The target is a DUF4283 domain-containing protein from Triticeae, the wheat and barley tribe, and the sequence here may be just one domain of it. The binding site spans an acidic helical patch, a hydrophobic loop and neighboring strands.

Target: MGAKGVLNIAWVNVSNIPLDKIHDRNIAYVGSLVGVTLDIDKATVNRPESVRIKLGCRDAEDIPIKAEGVLGGHFDNFFYSVDKTIVKNPPKEGITVS

The binder is an antibody Fv with a heavy and a light chain: VH: QVQLQESGPGLVKPSETLSLTCTVSGFSVSGRIWHWVRQAPGKGLEWLGVIDRSLKTTYNTPFTSRLTISVDTSKNQFSLKLSSVTAADTAVYYCARQTNNGLAHWGQGTLVTVSS VL: EIVLTQSPDFQSVTPKEKVTITCRASQSVQIFLHWYQQKPDQSPKLLIKHATQLASGIPSRFSGSGSGTDFTLTINSLEAEDAATYYCQQLFSAPSTFGQGTKLEIK

Residues are numbered sequentially along each chain, not by an antibody scheme. At the start, the heavy chain faces target E61, D62 and P64 and reaches V82, while the light chain covers target I65 and F79 through S81. All structures and binding effects are computed by a model, not measured.

## Design 1: heavy R32K and T99H, light H50L

Combining heavy R32K, heavy T99H and light H50L scores far below the start. Originally, heavy R32 forms a salt bridge with target D62, heavy T99 rests against target E61, and light H50 hydrogen-bonds to target S81. The model cannot place the variant reliably, and this design alone cannot separate the three effects.

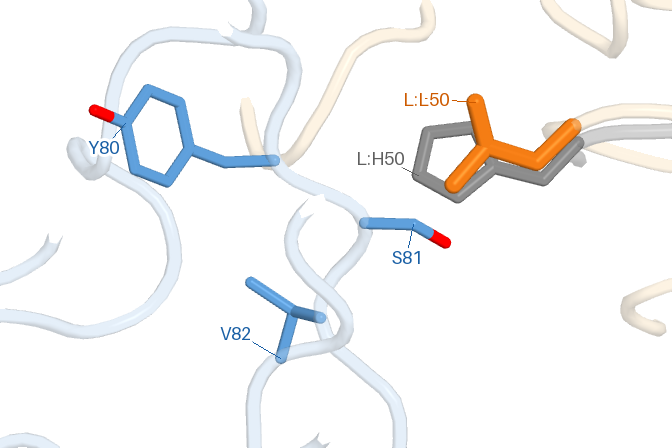
Light H50L is overlaid on the earlier pose, with the old side chain in gray, the new one in orange, and target Y80, S81 and V82 in blue. Here and below, any dashes link polar atoms that lie close in one sampled model; the text follows the consensus of the predictions, so the two can differ.

## Design 2: heavy N100D

Heavy N100D is expected to reduce affinity sharply. This CDR-H3 asparagine hydrogen-bonds to the target backbone at I63, Y80 and V82, while its own backbone pairs with that of target E61. The variant has no dependable pose. Aspartate probably suffers because its side chain cannot donate hydrogen bonds and brings negative charge to an acidic patch.

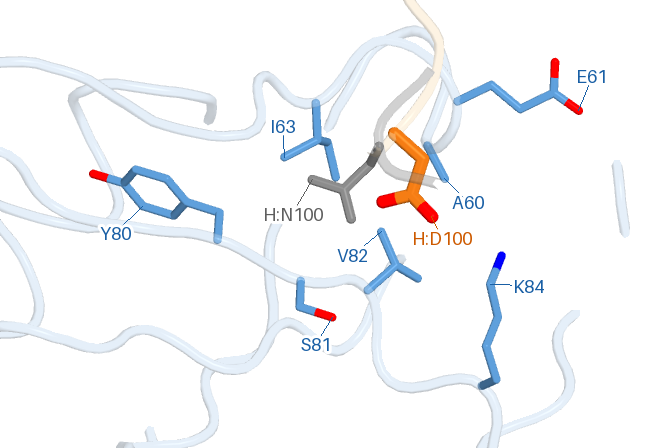
Heavy N100D is shown among target residues including E61, I63, Y80 and V82.

## Design 3: heavy T99G

With heavy T99G, the design comes out far behind the start in the prediction. Glycine removes the CDR-H3 side chain that leans on target E61, and the binding pose becomes uncertain. Lost packing may be responsible, as may a floppier loop next to heavy N100.

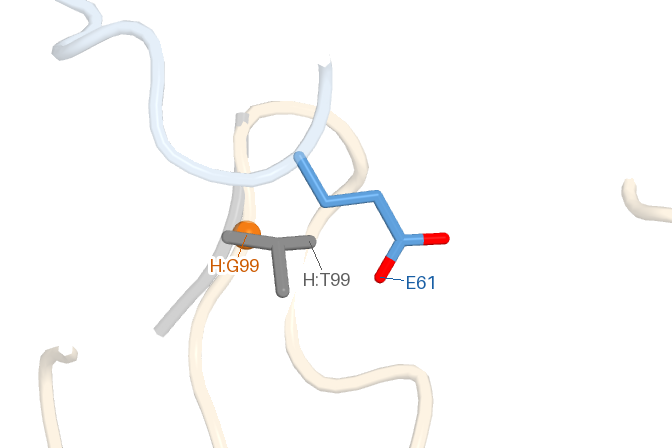
Heavy T99G appears beside target E61.

## Design 4: light Q30L, I31M and F32K

The CDR-L1 swaps light Q30L, I31M and F32K together score far below the start. Light Q30 normally hydrogen-bonds to target S15, light I31 grazes target S81, and light F32 lies against target I65, F79 and Y80. No trustworthy pose emerges. Losing a polar partner and putting charge against a hydrophobic surface are both plausible costs.

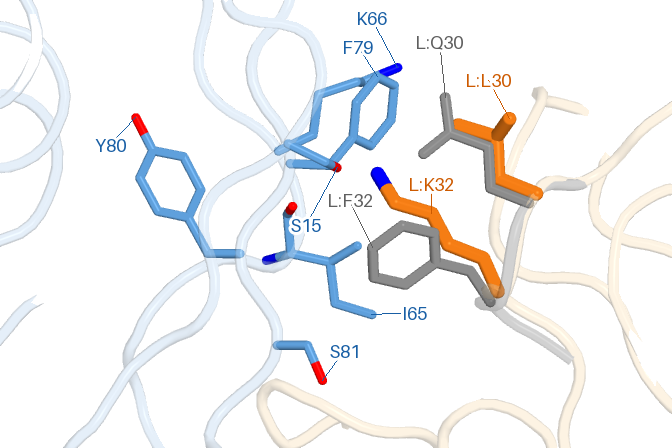
Light F32K and Q30L are overlaid on the earlier pose near target S15, I65, F79 and Y80.

## Design 5: heavy R32Q, R97P and N100D

Heavy R32Q, R97P and N100D are expected to reduce affinity greatly. They remove the charges that pair heavy R32 with target D62 and heavy R97 with target E61 and D62, and the model finds no convincing placement. Since N100D is very costly alone, the price of losing either arginine remains unknown.

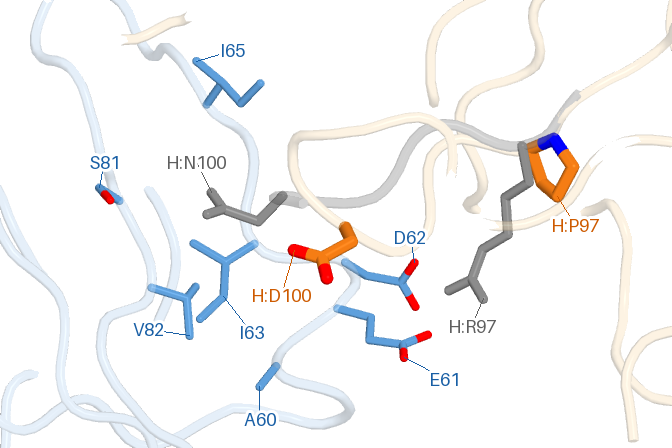
Heavy N100D and R97P are overlaid on the earlier pose near target E61, D62, I63 and V82.

## Design 6: heavy Q98W

Heavy Q98W scores below the start. The glutamine, in CDR-H3, only brushes target I65, so there is little direct contact to lose. Tryptophan may be too bulky for the space or may reshape the loop, though the pose is too uncertain to tell.

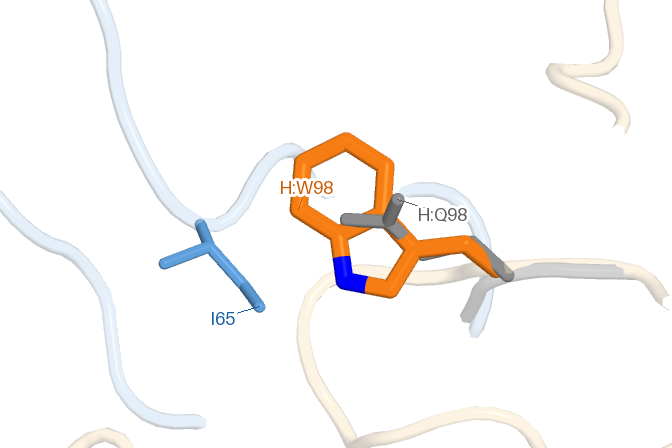
Heavy Q98W is overlaid on the earlier pose beside target I65.

## Design 7: light H50L

On its own, light H50L comes out far behind the start in the prediction. The CDR-L2 histidine both presses against target S81 and hydrogen-bonds to it, whereas the leucine variant cannot be placed with confidence. The serine seems to suit a polar ring better than a hydrocarbon. This swap could account for design 1, without clearing the other two.

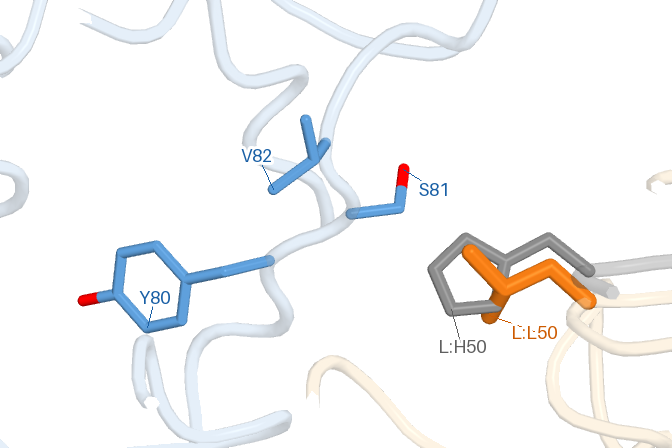
Light H50L is shown with target Y80, S81 and V82.

## Design 8: light L91V

Light L91V scores about level with the start and is not kept. Both leucine and valine at this CDR-L3 position sit against target I65, suggesting that a smaller hydrophobic side chain can do the same job.

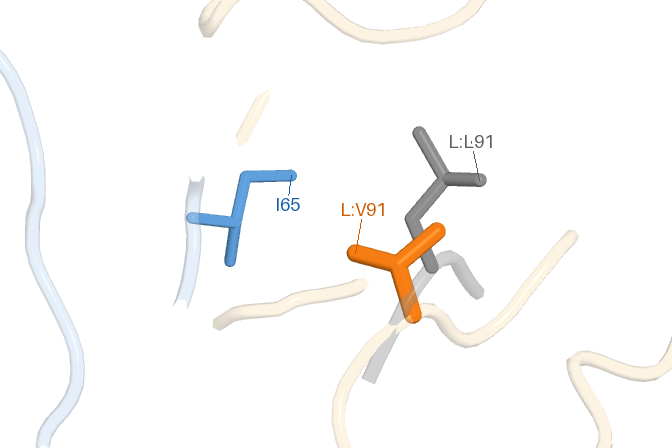
Light L91V appears next to target I65.

## Design 9: light L91H

At the same position, light L91H is expected to reduce affinity. Leucine's contact with target I65 gives way to an unresolved pose. Read alongside valine, this suggests that the isoleucine prefers an aliphatic neighbor to a polar ring.

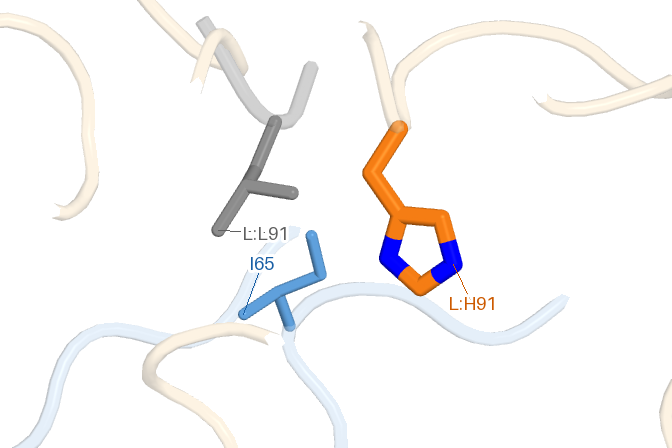
Light L91H appears next to target I65.

## Design 10: light A55I

Light A55I scores far above the start and becomes the best design so far. Neither alanine nor isoleucine at this CDR-L2 position makes lasting contact with the target. Elsewhere, light F92 gains a backbone hydrogen bond to target K66. The larger side chain might settle the antibody's own packing, but direct contacts do not explain the gain.

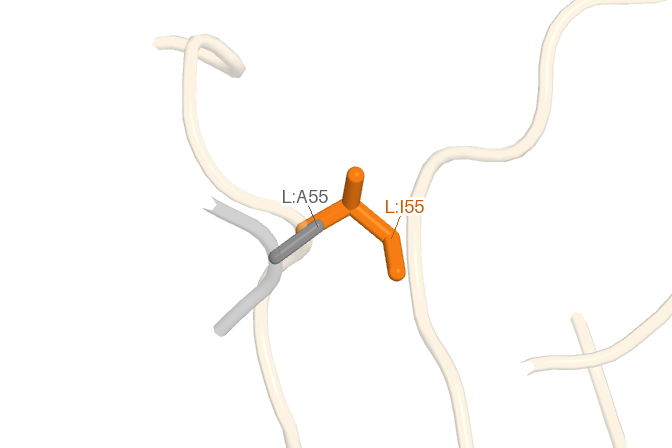
Light A55I is shown with no target residue close enough to draw.

## Design 11: light A94D

Adding light A94D comes out ahead of design 10 in the prediction, so both swaps carry forward. Alanine in CDR-L3 hardly reaches target K66, while aspartate forms a salt bridge with it, the likely source of the gain. Heavy N100 also adds a hydrogen bond to the backbone of target P64, and light F32 loses its packing against target Y80.

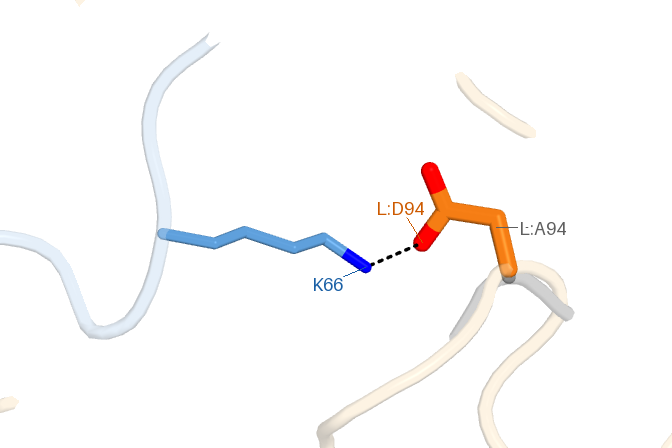
Light A94D is shown with target K66.

## Design 12: heavy Q98N, light I31V and F92P

Heavy Q98N with light I31V and F92P scores far below design 11. Heavy 98 shifts its faint contact from target I65 to E61 and D62, and light 31 stops grazing target S81. Light P92 retains the contact with target F79 and the backbone bond to K66, and also meets I65. Heavy N100 loses its bond to target P64. These modest changes do not readily explain so large a drop.

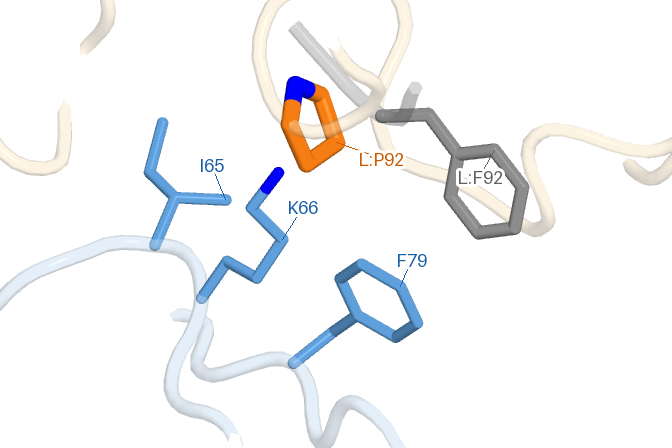
Light F92P is shown with target I65, K66 and F79.

## Design 13: light L54S

Light L54S leaves the prediction essentially unchanged, and design 11 remains the best design so far. This CDR-L2 position has no persistent target contact with either side chain. Light F32 regains its packing against target Y80, to no evident benefit.

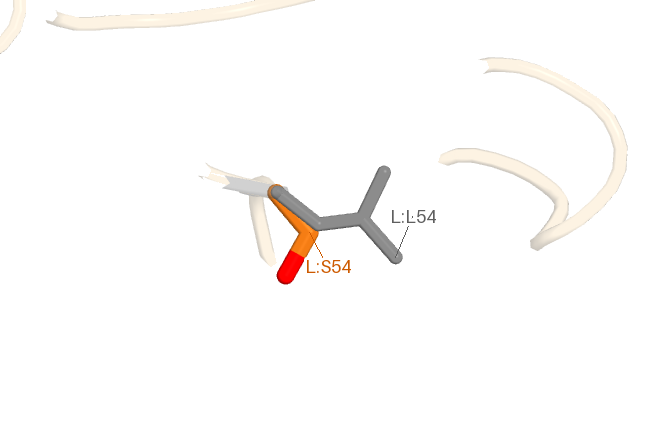
Light L54S is shown with no target residue in drawing range.

## Design 14: heavy G31N

Heavy G31N scores on a par with design 11 and is not carried forward. Glycine and asparagine alike just skim target D62 from CDR-H1. The backbone bond between light F92 and target K66 disappears, which suggests that it is dispensable here.

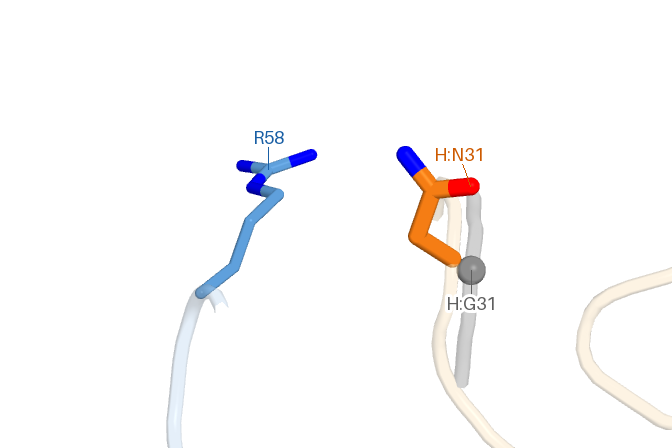
Heavy G31N appears near target R58.

## Design 15: light I31K, F32V and L54S

Together, light I31K, F32V and L54S are expected to enhance affinity over design 11, and all three are kept. Light V32 still meets target F79 but lacks phenylalanine's contact with I65. Light K31 gives up a faint touch on target S81, and light S54 has no stable target contact.

Nearby contacts rearrange. Light H50 now lies against target I65 as light L91 lets go, and hydrogen bonds form from light Q30 to target N16 and from light Q53 to target S81. A smaller residue at light 32 may let the loops seat differently, but no swap can claim the credit, and L54S alone is neutral.

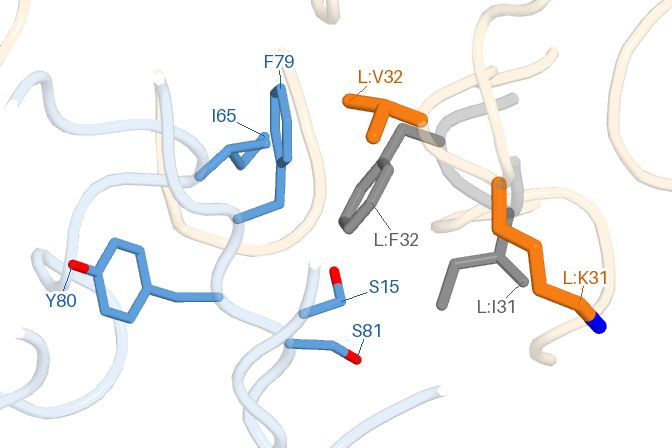
Light F32V and I31K are shown with target S15, I65, F79, Y80 and S81.

## Design 16: heavy G102W

Heavy G102W comes out far behind design 15 in the prediction. The CDR-H3 glycine makes only glancing contact with target I65, and tryptophan leaves the model without a reliable pose. There may be no room for the large ring, or the loop may need glycine's backbone freedom.

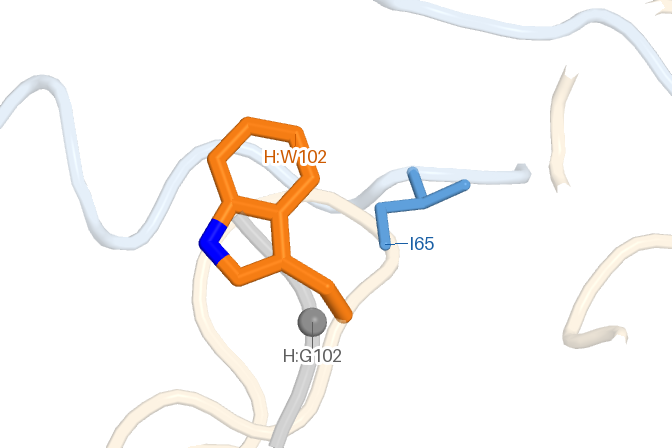
Heavy G102W is overlaid on the earlier pose beside target I65.

## What this target wants from a binder

Design 15 is the best overall. It carries light I31K, F32V, L54S, A55I and A94D, scores far above the start, and has a confidently predicted interface.

Final sequence: VH: QVQLQESGPGLVKPSETLSLTCTVSGFSVSGRIWHWVRQAPGKGLEWLGVIDRSLKTTYNTPFTSRLTISVDTSKNQFSLKLSSVTAADTAVYYCARQTNNGLAHWGQGTLVTVSS VL: EIVLTQSPDFQSVTPKEKVTITCRASQSVQKVLHWYQQKPDQSPKLLIKHATQSISGIPSRFSGSGSGTDFTLTINSLEAEDAATYYCQQLFSDPSTFGQGTKLEIK

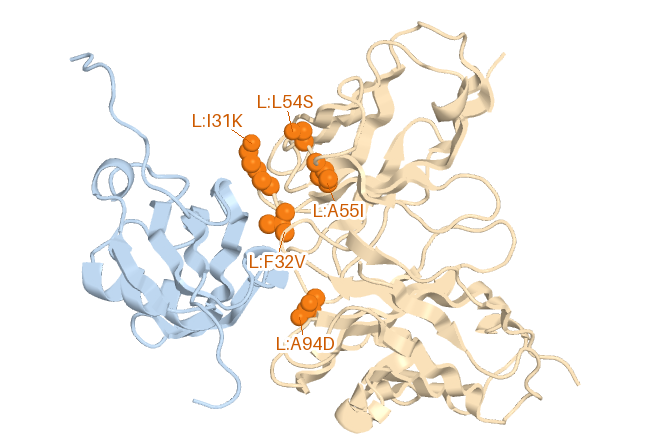
The whole final complex shows the target in pale blue, the binder in pale orange, and side chains that differ from the start as orange spheres.

On the heavy chain, the predictions favor asparagine at 100 to hydrogen-bond with the target backbone and threonine at 99 to rest on target E61. Heavy R32 and R97 supply positive charge to the patch formed by target D59, E61 and D62. Heavy R53 bonds to the target backbone and joins heavy I33 against target P64. These last four binder residues are never tested individually.

On the light chain, they favor histidine at 50 by target S81, aspartate at 94 opposite target K66, and hydrophobic residues at 32 and 92 against target F79. Glutamines at light 30 and 53 add hydrogen bonds. Isoleucine is strongly preferred to alanine at light 55, despite making no steady target contact.

The predictions argue against aspartate at heavy 100, glycine at heavy 99, tryptophan at heavy 98 or 102, leucine at light 50 and histidine at light 91. Overall, they favor leaving CDR-H3 intact and tuning the light chain's charge and fit around it.